# Substitutions in a minibinder for CB1 cannabinoid receptor-interacting protein 1

The target is CB1 cannabinoid receptor-interacting protein 1 from Caenorhabditis.

Target sequence: MTKYAFTVELAVKEFDSGDPLAFKMDGHRFDGALRTLKWSADQTYSVKVTTKPATEVTRINVNGNDLEVTKEKIGVFSGNWNTAGAEISKRGTRHPLIFLVNFAPEGQMKAEFQSKIYSKNDSHAVWGHKMNSVEFKCSGDDDGYVKIVDESYK

Starting binder sequence: NELGLSPEELKELENNYLFAKHYFKKKGLDFKKITEEQLDAFLEETQIDKEKFKKFYKLQQKKQ

A model of the two together, with the target as the first chain:
């Protein structure tokens, strides 16, 4: 079996403030994920991807939107996601929001975050626990399949 | 051992060897026949310790 391990650290911050995302621990109200990430509409988010071993990141896609990927330094890539025109989540709901990260020479990590989108200036968007980053422990194989085997909110 | 590595460091080095094997295979190269220049570029791009990795790589080549 030719599997190898690597880590991917994902950090998401409001572009203007540098503030991390908030999340709430409401998994008891929903079947599924323990955490719900809180996003603001009409906001720009800085998305930073760090890999170990260092690997080229060729694509960052957030909720179906391809970001313009910038290499900050070896093993550190970033993009900005603007949520202009995003629909505000209805009260009592949450929705999956998918991150796709592609690596050179091949491989794609898919991370699904249950999320809620708030209107701009709604103070509820910043209430809760802070997600400074999420570390994903990944396993890759010869076919380029990438599996998340562990995650740690920091 | 010759490198003075902890068991965890040796495990990481073995994992990096498998990572390198995959990397070069997907580039259409035979990992056992890559040039020193190709190996150096890979190690610089991935920030893997060149000295420890090259020593380990050469030991694996002798096991052919």
């Amino acid at each position: 079996m030719t599997k190898y391990a690597f880590t991917v650290e994902l950090a998401v911050k409001e572009f203007d403030s540098g503030d991390p995302l908030a999340f709430k621990m409401d998994g008891h109200r929903f079947d599924g994920a323990l955490r719900t990430l809180k996003w603001s509409a009409d906001q720009t988010y800085s998305v930073k991807v760090t890999t170990k071993p260092a690997t080229e990141v060729t694509r960052i896609n957030v909720n179906g939107n391809d970001l313009e990927v910038t290499k900050e330094k070896i093993g550190v890539f970033s993009g900005n996601w603007n949520t202009a025109g995003a629909e505000i989540s209805k009260r009592g709901t949450r929705h999956p929001l998918i991150f796709l990260v592609n690596f050179a020479p091949e491989g794609q990590m898919k991370a699904e975050f249950q999320s809620k989108i708030y209107s701009k200036n709604d103070s509820h968007a910043v209430w809760g626990h802070k997600m400074n980053s999420v570390e994903f422990k990944c396993s890759g194989d010869d076919d380029g399949y990438v599996k998340i085997v562990d995650e740690s909110y920091k | 051992n010759e490198l003075g590595l902890s068991p965890e460091e040796l495990k990481e080095l073995e994992n990096n060897y498998l990572f390198a094997k995959h990397y070069f295979k997907k580039k259409g190269l035979d990992f056992k026949k890559i040039t020193e220049e190709q190996l150096d570029a890979f190690l610089e791009e991935t920030q893997i310790d060149k000295e420890k990795f090259k020593k380990f790589y050469k030991l694996q080549q002798k096991k052919q």

Every structure and binding outcome here is a computed prediction, and none comes from an experiment.

## H22V/T46W

Q: Is H22V/T46W likely to harm binding?

A: Yes, it is predicted to be very harmful. In the starting design, the first baseline, binder His22 on helix 1 hydrogen-bonds to target Tyr4 and rests against target Asp142. Binder Thr46 on helix 2 makes a backbone hydrogen bond with target Ala54. The candidate has no reliable bound structure. Valine's lack of a polar group or tryptophan's bulk could be responsible.

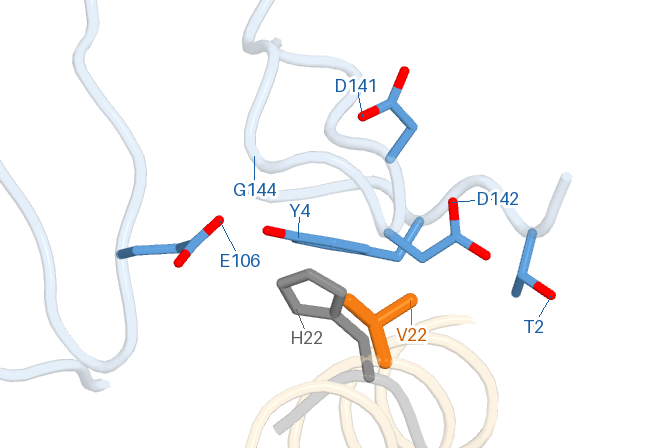
H22V near target Tyr4, Glu106 and Asp142, with the old side chain in gray, the new one in orange and target residues in blue. Each close-up shows one of several predicted models, with close polar atoms joined by dashes; the text goes by what most predictions agree on, which may be fewer bonds.

## E44N/E45Q

Q: Does E44N/E45Q improve predicted binding?

A: No, it makes predicted binding worse. Both helix 2 glutamates become neutral amides. Before and after, both positions graze target Ile74, and position 45 also brushes target Ala54, so the contacts do not explain the decline.

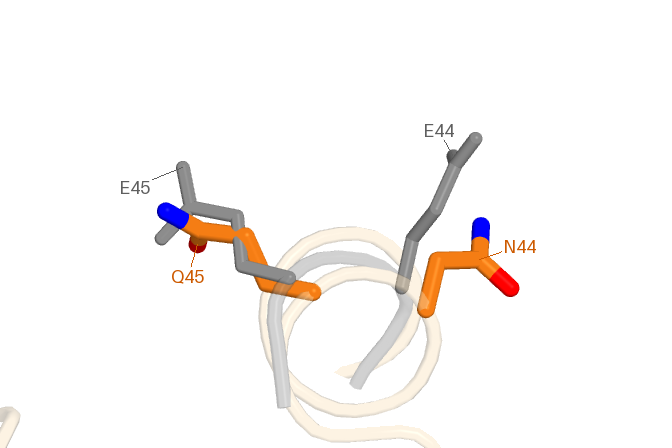
E44N and E45Q, with no target residue near enough to draw.

## L18A/Q47L

Q: What happens to binding if we go with L18A/Q47L?

A: It improves in the model, and this candidate becomes the baseline. On helix 1, Leu18 only skims target Lys3 and Tyr4, whereas Ala18 settles against Tyr4. In the loop after helix 2, Leu47 keeps Gln47's contact with target Ile74 and adds target Ala54. A smaller residue may let the helix approach, and leucine suits a nonpolar patch, but their contributions cannot be separated.

Elsewhere, binder Lys21 reaches target Thr2, and binder His22 touches target Glu106 and hydrogen-bonds to Asp142. Binder Asn15 loses its hydrogen bond to target Ala5.

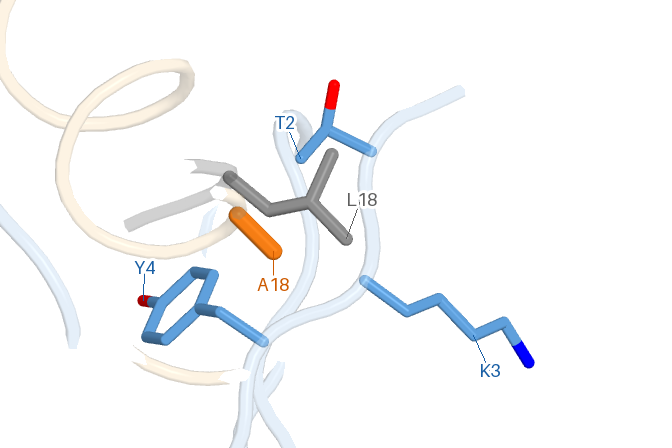
L18A beside target Thr2, Lys3 and Tyr4.

## K21M/I48K

Q: I'm curious whether K21M/I48K leaves the target bound more firmly than the baseline does.

A: No, far less firmly, by prediction. In the baseline, Lys21 on helix 1 touches target Thr2, and the binder's loop residue Ile48 lies against target Pro53. The candidate finds no convincing placement. Putting a charge against proline's nonpolar ring is a plausible cause, though Met21 may contribute.

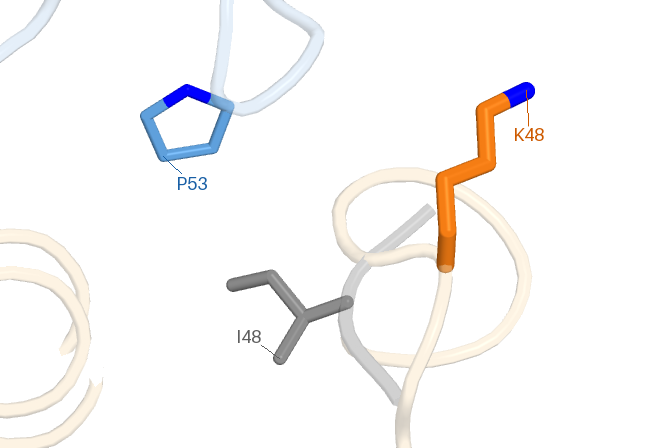
I48K beside target Pro53, with the candidate overlaid on the baseline's pose.

## K21H/I48R

Q: Should I expect K21H/I48R to leave binding intact, or change it?

A: Expect a large change for the worse. Binder His21 and Arg48 make no lasting contact, giving up target Thr2 and Pro53. Binder Leu47 shifts onto Pro53 and Asn15 regains its bond to target Ala5, but Ala18 leaves target Tyr4. The result again suggests that position 48 needs a hydrophobic residue, although position 21 changes both times.

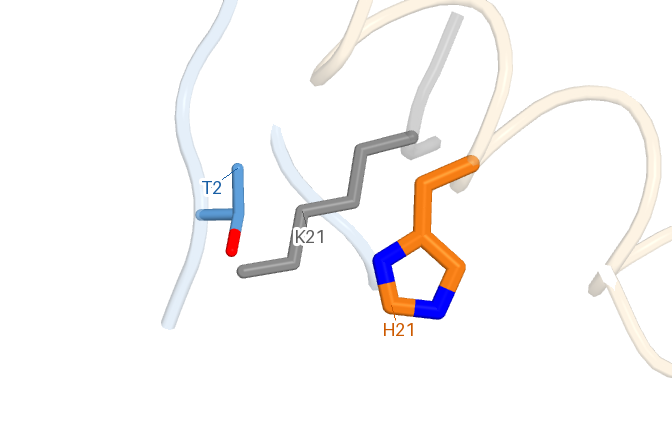
K21H near target Thr2.

## N16Y/E45Q

Q: Is N16Y/E45Q likely to harm binding?

A: No, it is likely beneficial, and both substitutions join the baseline. Asn16 on helix 1 hardly reaches target Pro53, while Tyr16 lies against it, and aromatic rings pair well with proline. Binder position 45 still only grazes the target, so tyrosine is the likelier contributor, though it is not tested alone.

Binder Asn15 recovers its hydrogen bond to the backbone of target Ala5. Meanwhile, binder Lys21 leaves target Thr2, and His22 lets go of target Glu106 and Asp142.

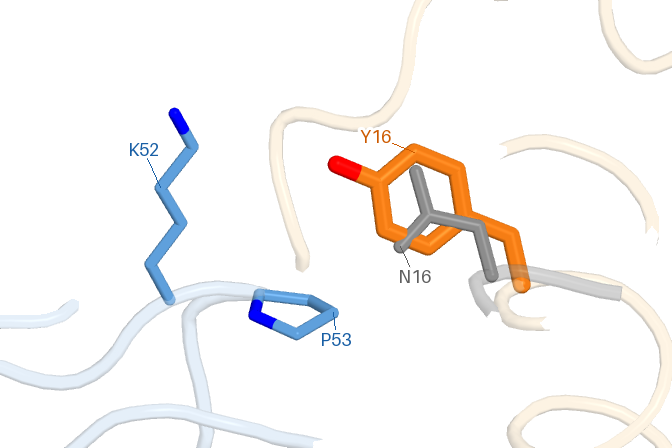
N16Y beside target Lys52 and Pro53.

## K26R/Q45I

Q: Does K26R/Q45I improve predicted binding?

A: No, it makes predicted binding much worse. Lys26 on helix 1 lies against target Pro105, Glu106 and Asp142, forming a salt bridge with Glu106 and a hydrogen bond to Asp142's backbone. Arg26 keeps both bonds and the Pro105 contact, but trades its other packing for target Asp143, whose backbone it also hydrogen-bonds. Binder Ile45 stays peripheral, now also brushing target Thr55. These modest shifts do not account for so large a loss.

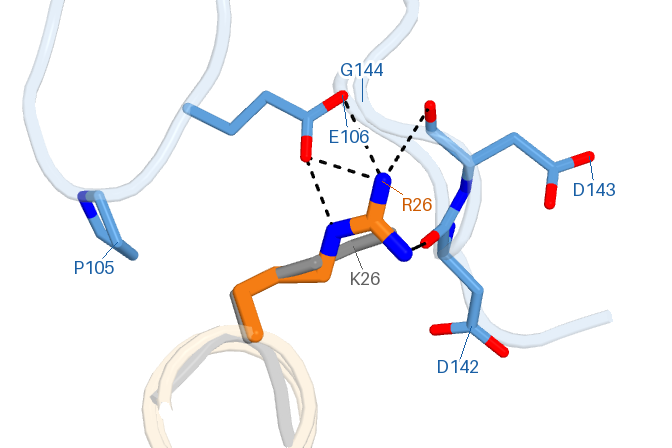
K26R among target Pro105, Glu106, Asp142 and Asp143.

## K52P/K54V

Q: What happens to binding if we go with K52P/K54V?

A: Very little; predicted binding is roughly unchanged, and the baseline stays. Both positions are on binder helix 3 and make no sustained target contact before or after. That probably explains why even proline, which often disrupts helices, has little effect.

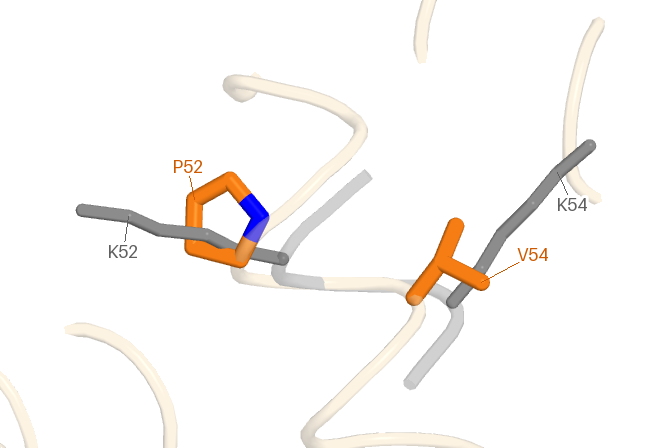
K52P and K54V, with no target residue within drawing range.

## Y16R/Q45I

Q: Would Y16R/Q45I leave the target bound more firmly than the baseline does?

A: No, less firmly, according to the model. Binder Arg16 still touches target Pro53, but may be a poorer partner than an aromatic ring. Binder Ile45 remains marginal, yet both candidates carrying it lose ground, so it may share the blame. Binder Asn15 loses its bond to target Ala5 and Tyr23 leaves target Pro105, while Lys21 and His22 regain target Thr2 and Asp142, respectively.

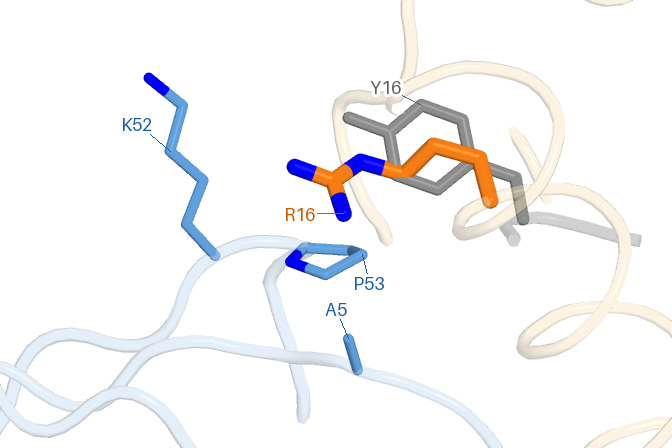
Y16R near target Ala5, Lys52 and Pro53.

## H22K/I48S

Q: Should I expect H22K/I48S to leave binding intact, or change it?

A: Expect it to become much weaker. The substitutions remove binder His22, which hydrogen-bonds to target Tyr4, and Ile48, which covers target Pro53. No dependable complex emerges. Serine is uncharged, so the common thread at position 48 may be the loss of hydrophobic bulk. Lys22 could also be at fault.

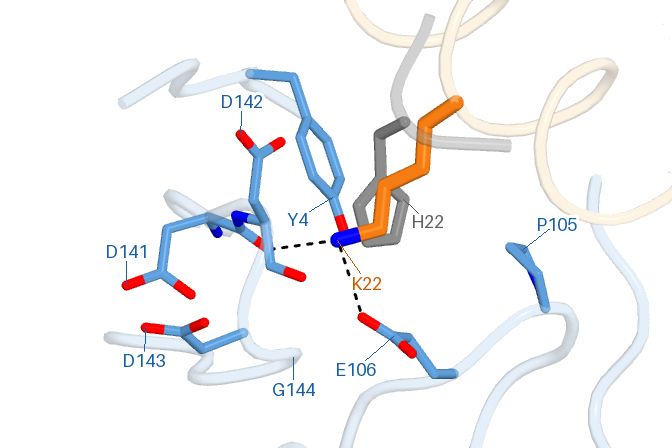
H22K near target Tyr4, Glu106 and Asp142.

## H22S/Y23R

Q: Is H22S/Y23R likely to harm binding?

A: No, it is likely beneficial, and the pair is carried into the baseline. Binder Ser22 stays against target Tyr4 but hydrogen-bonds to target Asp142 instead of Tyr4. A small hydroxyl side chain is a natural partner for that carboxylate. Next along helix 1, Arg23 preserves Tyr23's contact with target Pro105 and adds a hydrogen bond to target Thr55. Either substitution could supply the gain.

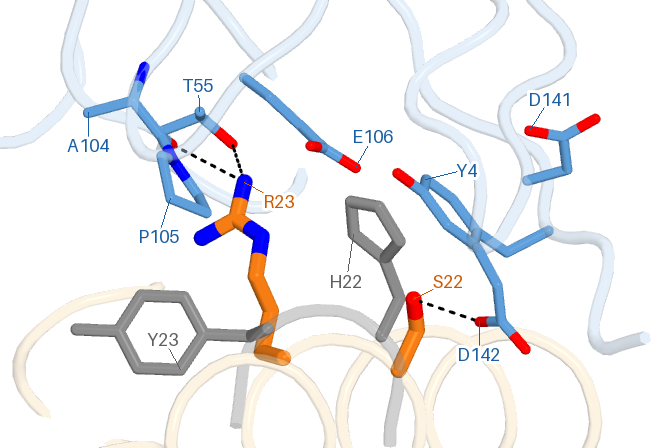
H22S and Y23R with target Tyr4, Thr55, Pro105 and Asp142.

## N15W/T46K

Q: Does N15W/T46K improve predicted binding?

A: No, it makes predicted binding far worse. In the baseline, Asn15 on helix 1 hydrogen-bonds to the strand backbone at target Ala5, and binder Thr46 pairs backbones with target Ala54. The candidate cannot be placed with confidence. Backbone bonds need a close approach, which larger side chains might obstruct at either site.

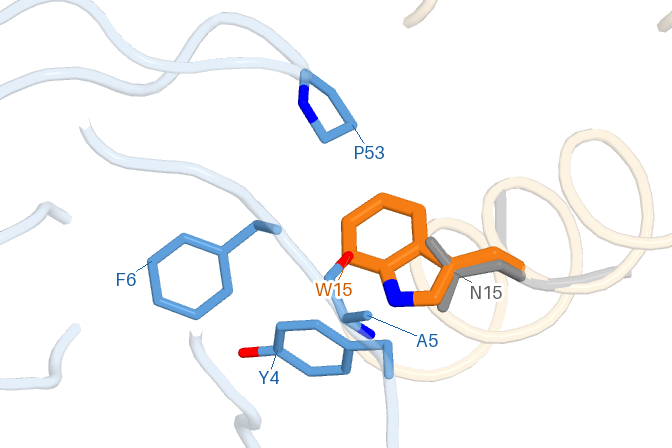
N15W near target Tyr4, Ala5, Phe6 and Pro53, overlaid on the baseline's pose.

## E2K/D40E

Q: What happens to binding if we go with E2K/D40E?

A: It stays about the same in the model, so neither substitution is kept. One reverses a charge in the binder's opening loop, and the other lengthens an acid on helix 2. Neither position engages the target steadily, before or after.

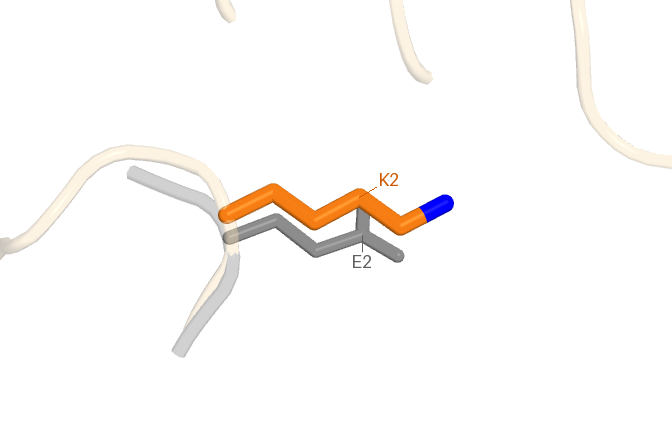
E2K, with no target residue close enough to show.

## R23Y/K33G

Q: I'd appreciate your insight on whether R23Y/K33G holds the target more firmly than the baseline does.

A: No, about as firmly, by prediction, and the baseline stands. Binder Tyr23 keeps target Pro105 but gives up the hydrogen bond to Thr55. Binder loop position 33 has no stable contact either way. Binder Lys26 exchanges its bonds to target Glu106 and Asp142 for hydrogen bonds to Tyr4 and the Asp141 backbone.

The Thr55 bond therefore seems dispensable. This hints that Ser22 drives the earlier gain, though Gly33 complicates the comparison.

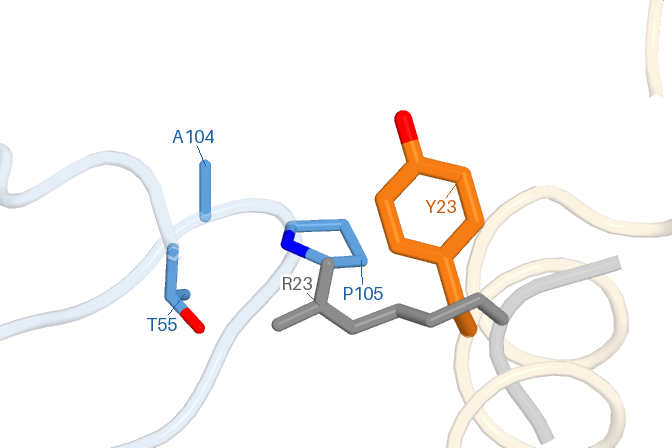
R23Y near target Thr55, Ala104 and Pro105.

## N15H/Y16K

Q: Should I expect N15H/Y16K to leave binding intact, or change it?

A: Expect a sharp change for the worse. The binder gives up both the amide that bonds to target Ala5 and the aromatic ring on target Pro53, and no trustworthy bound structure results. This fits the earlier losses with a ring at position 15 and a positive charge at 16, without showing which matters more.

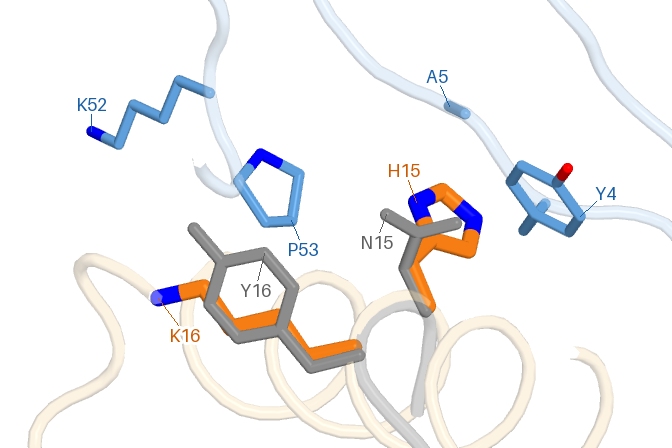
N15H and Y16K near target Tyr4, Ala5, Lys52 and Pro53, overlaid on the baseline's pose.

## S22H/T46V

Q: Is S22H/T46V likely to harm binding?

A: Yes, it is likely harmful, despite new contacts. Binder His22 keeps serine's contacts with target Tyr4 and Asp142 and adds a hydrogen bond to Glu106. Binder Val46 retains the backbone bond to target Ala54 and touches Pro53. Binder Glu12, Ala18 and Phe19 also gain target Lys52, Tyr4 and Phe6, respectively.

However, binder Lys26 loses its salt bridge to target Glu106 and its bond to the Asp142 backbone. Histidine may be competing with it, although Lys26 makes those bonds alongside His22 in earlier baselines. Losing Thr46's hydroxyl could also matter.

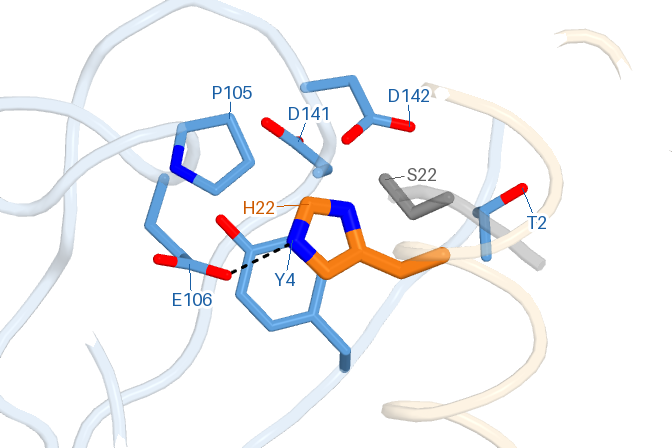
S22H near target Tyr4, Pro105, Glu106 and Asp142.

## E2K/K25R

Q: Does E2K/K25R improve predicted binding?

A: No, the prediction is roughly neutral, and the baseline is retained. Arg25 on helix 1 forms the same salt bridge to target Asp142 as lysine, suggesting that either positive side chain serves. Binder position 2 again makes no persistent contact.

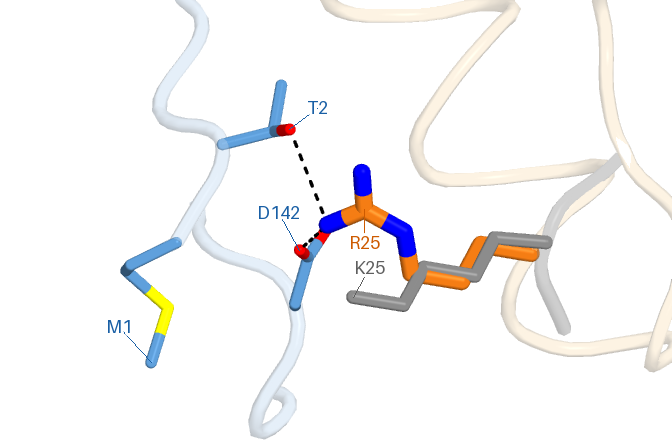
K25R near target Met1, Thr2 and Asp142.

## The resulting design

The best design overall carries N16Y/L18A/H22S/Y23R/E45Q/Q47L. It is predicted to bind far better than the starting design, and its interface is modelled with confidence.

Final binder sequence: NELGLSPEELKELENYYAFAKSRFKKKGLDFKKITEEQLDAFLEQTLIDKEKFKKFYKLQQKKQ

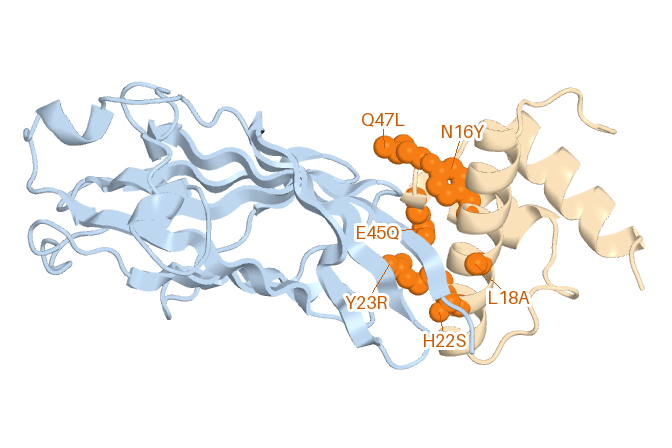
The final complex, with the target in pale blue, the binder in pale orange and the side chains that differ from the start as orange spheres.

## What this target wants from a binder

The predictions favor nonpolar cover for target Pro53, Ala54 and Ile74, supplied by binder Tyr16, Phe19, Leu47 and Ile48. They also favor keeping Asn15 and Thr46, which hydrogen-bond to the target backbone at Ala5 and Ala54.

Around target Tyr4, which binder Phe19 also touches, the preferred design has small residues: Ala18 and Ser22, the latter bonding to target Asp142. The acidic target loops carrying Glu106 and Asp142 pair with lysine at binder position 26 and lysine or arginine at 25. Either arginine or tyrosine at binder position 23 can cover target Pro105.

The predictions argue against charged or small polar residues at binder position 48, bulky ones at 15 or 46, positive ones at 16, isoleucine at 45 and arginine at 26. Each of these is tested alongside another substitution, so the individual preferences remain inferences.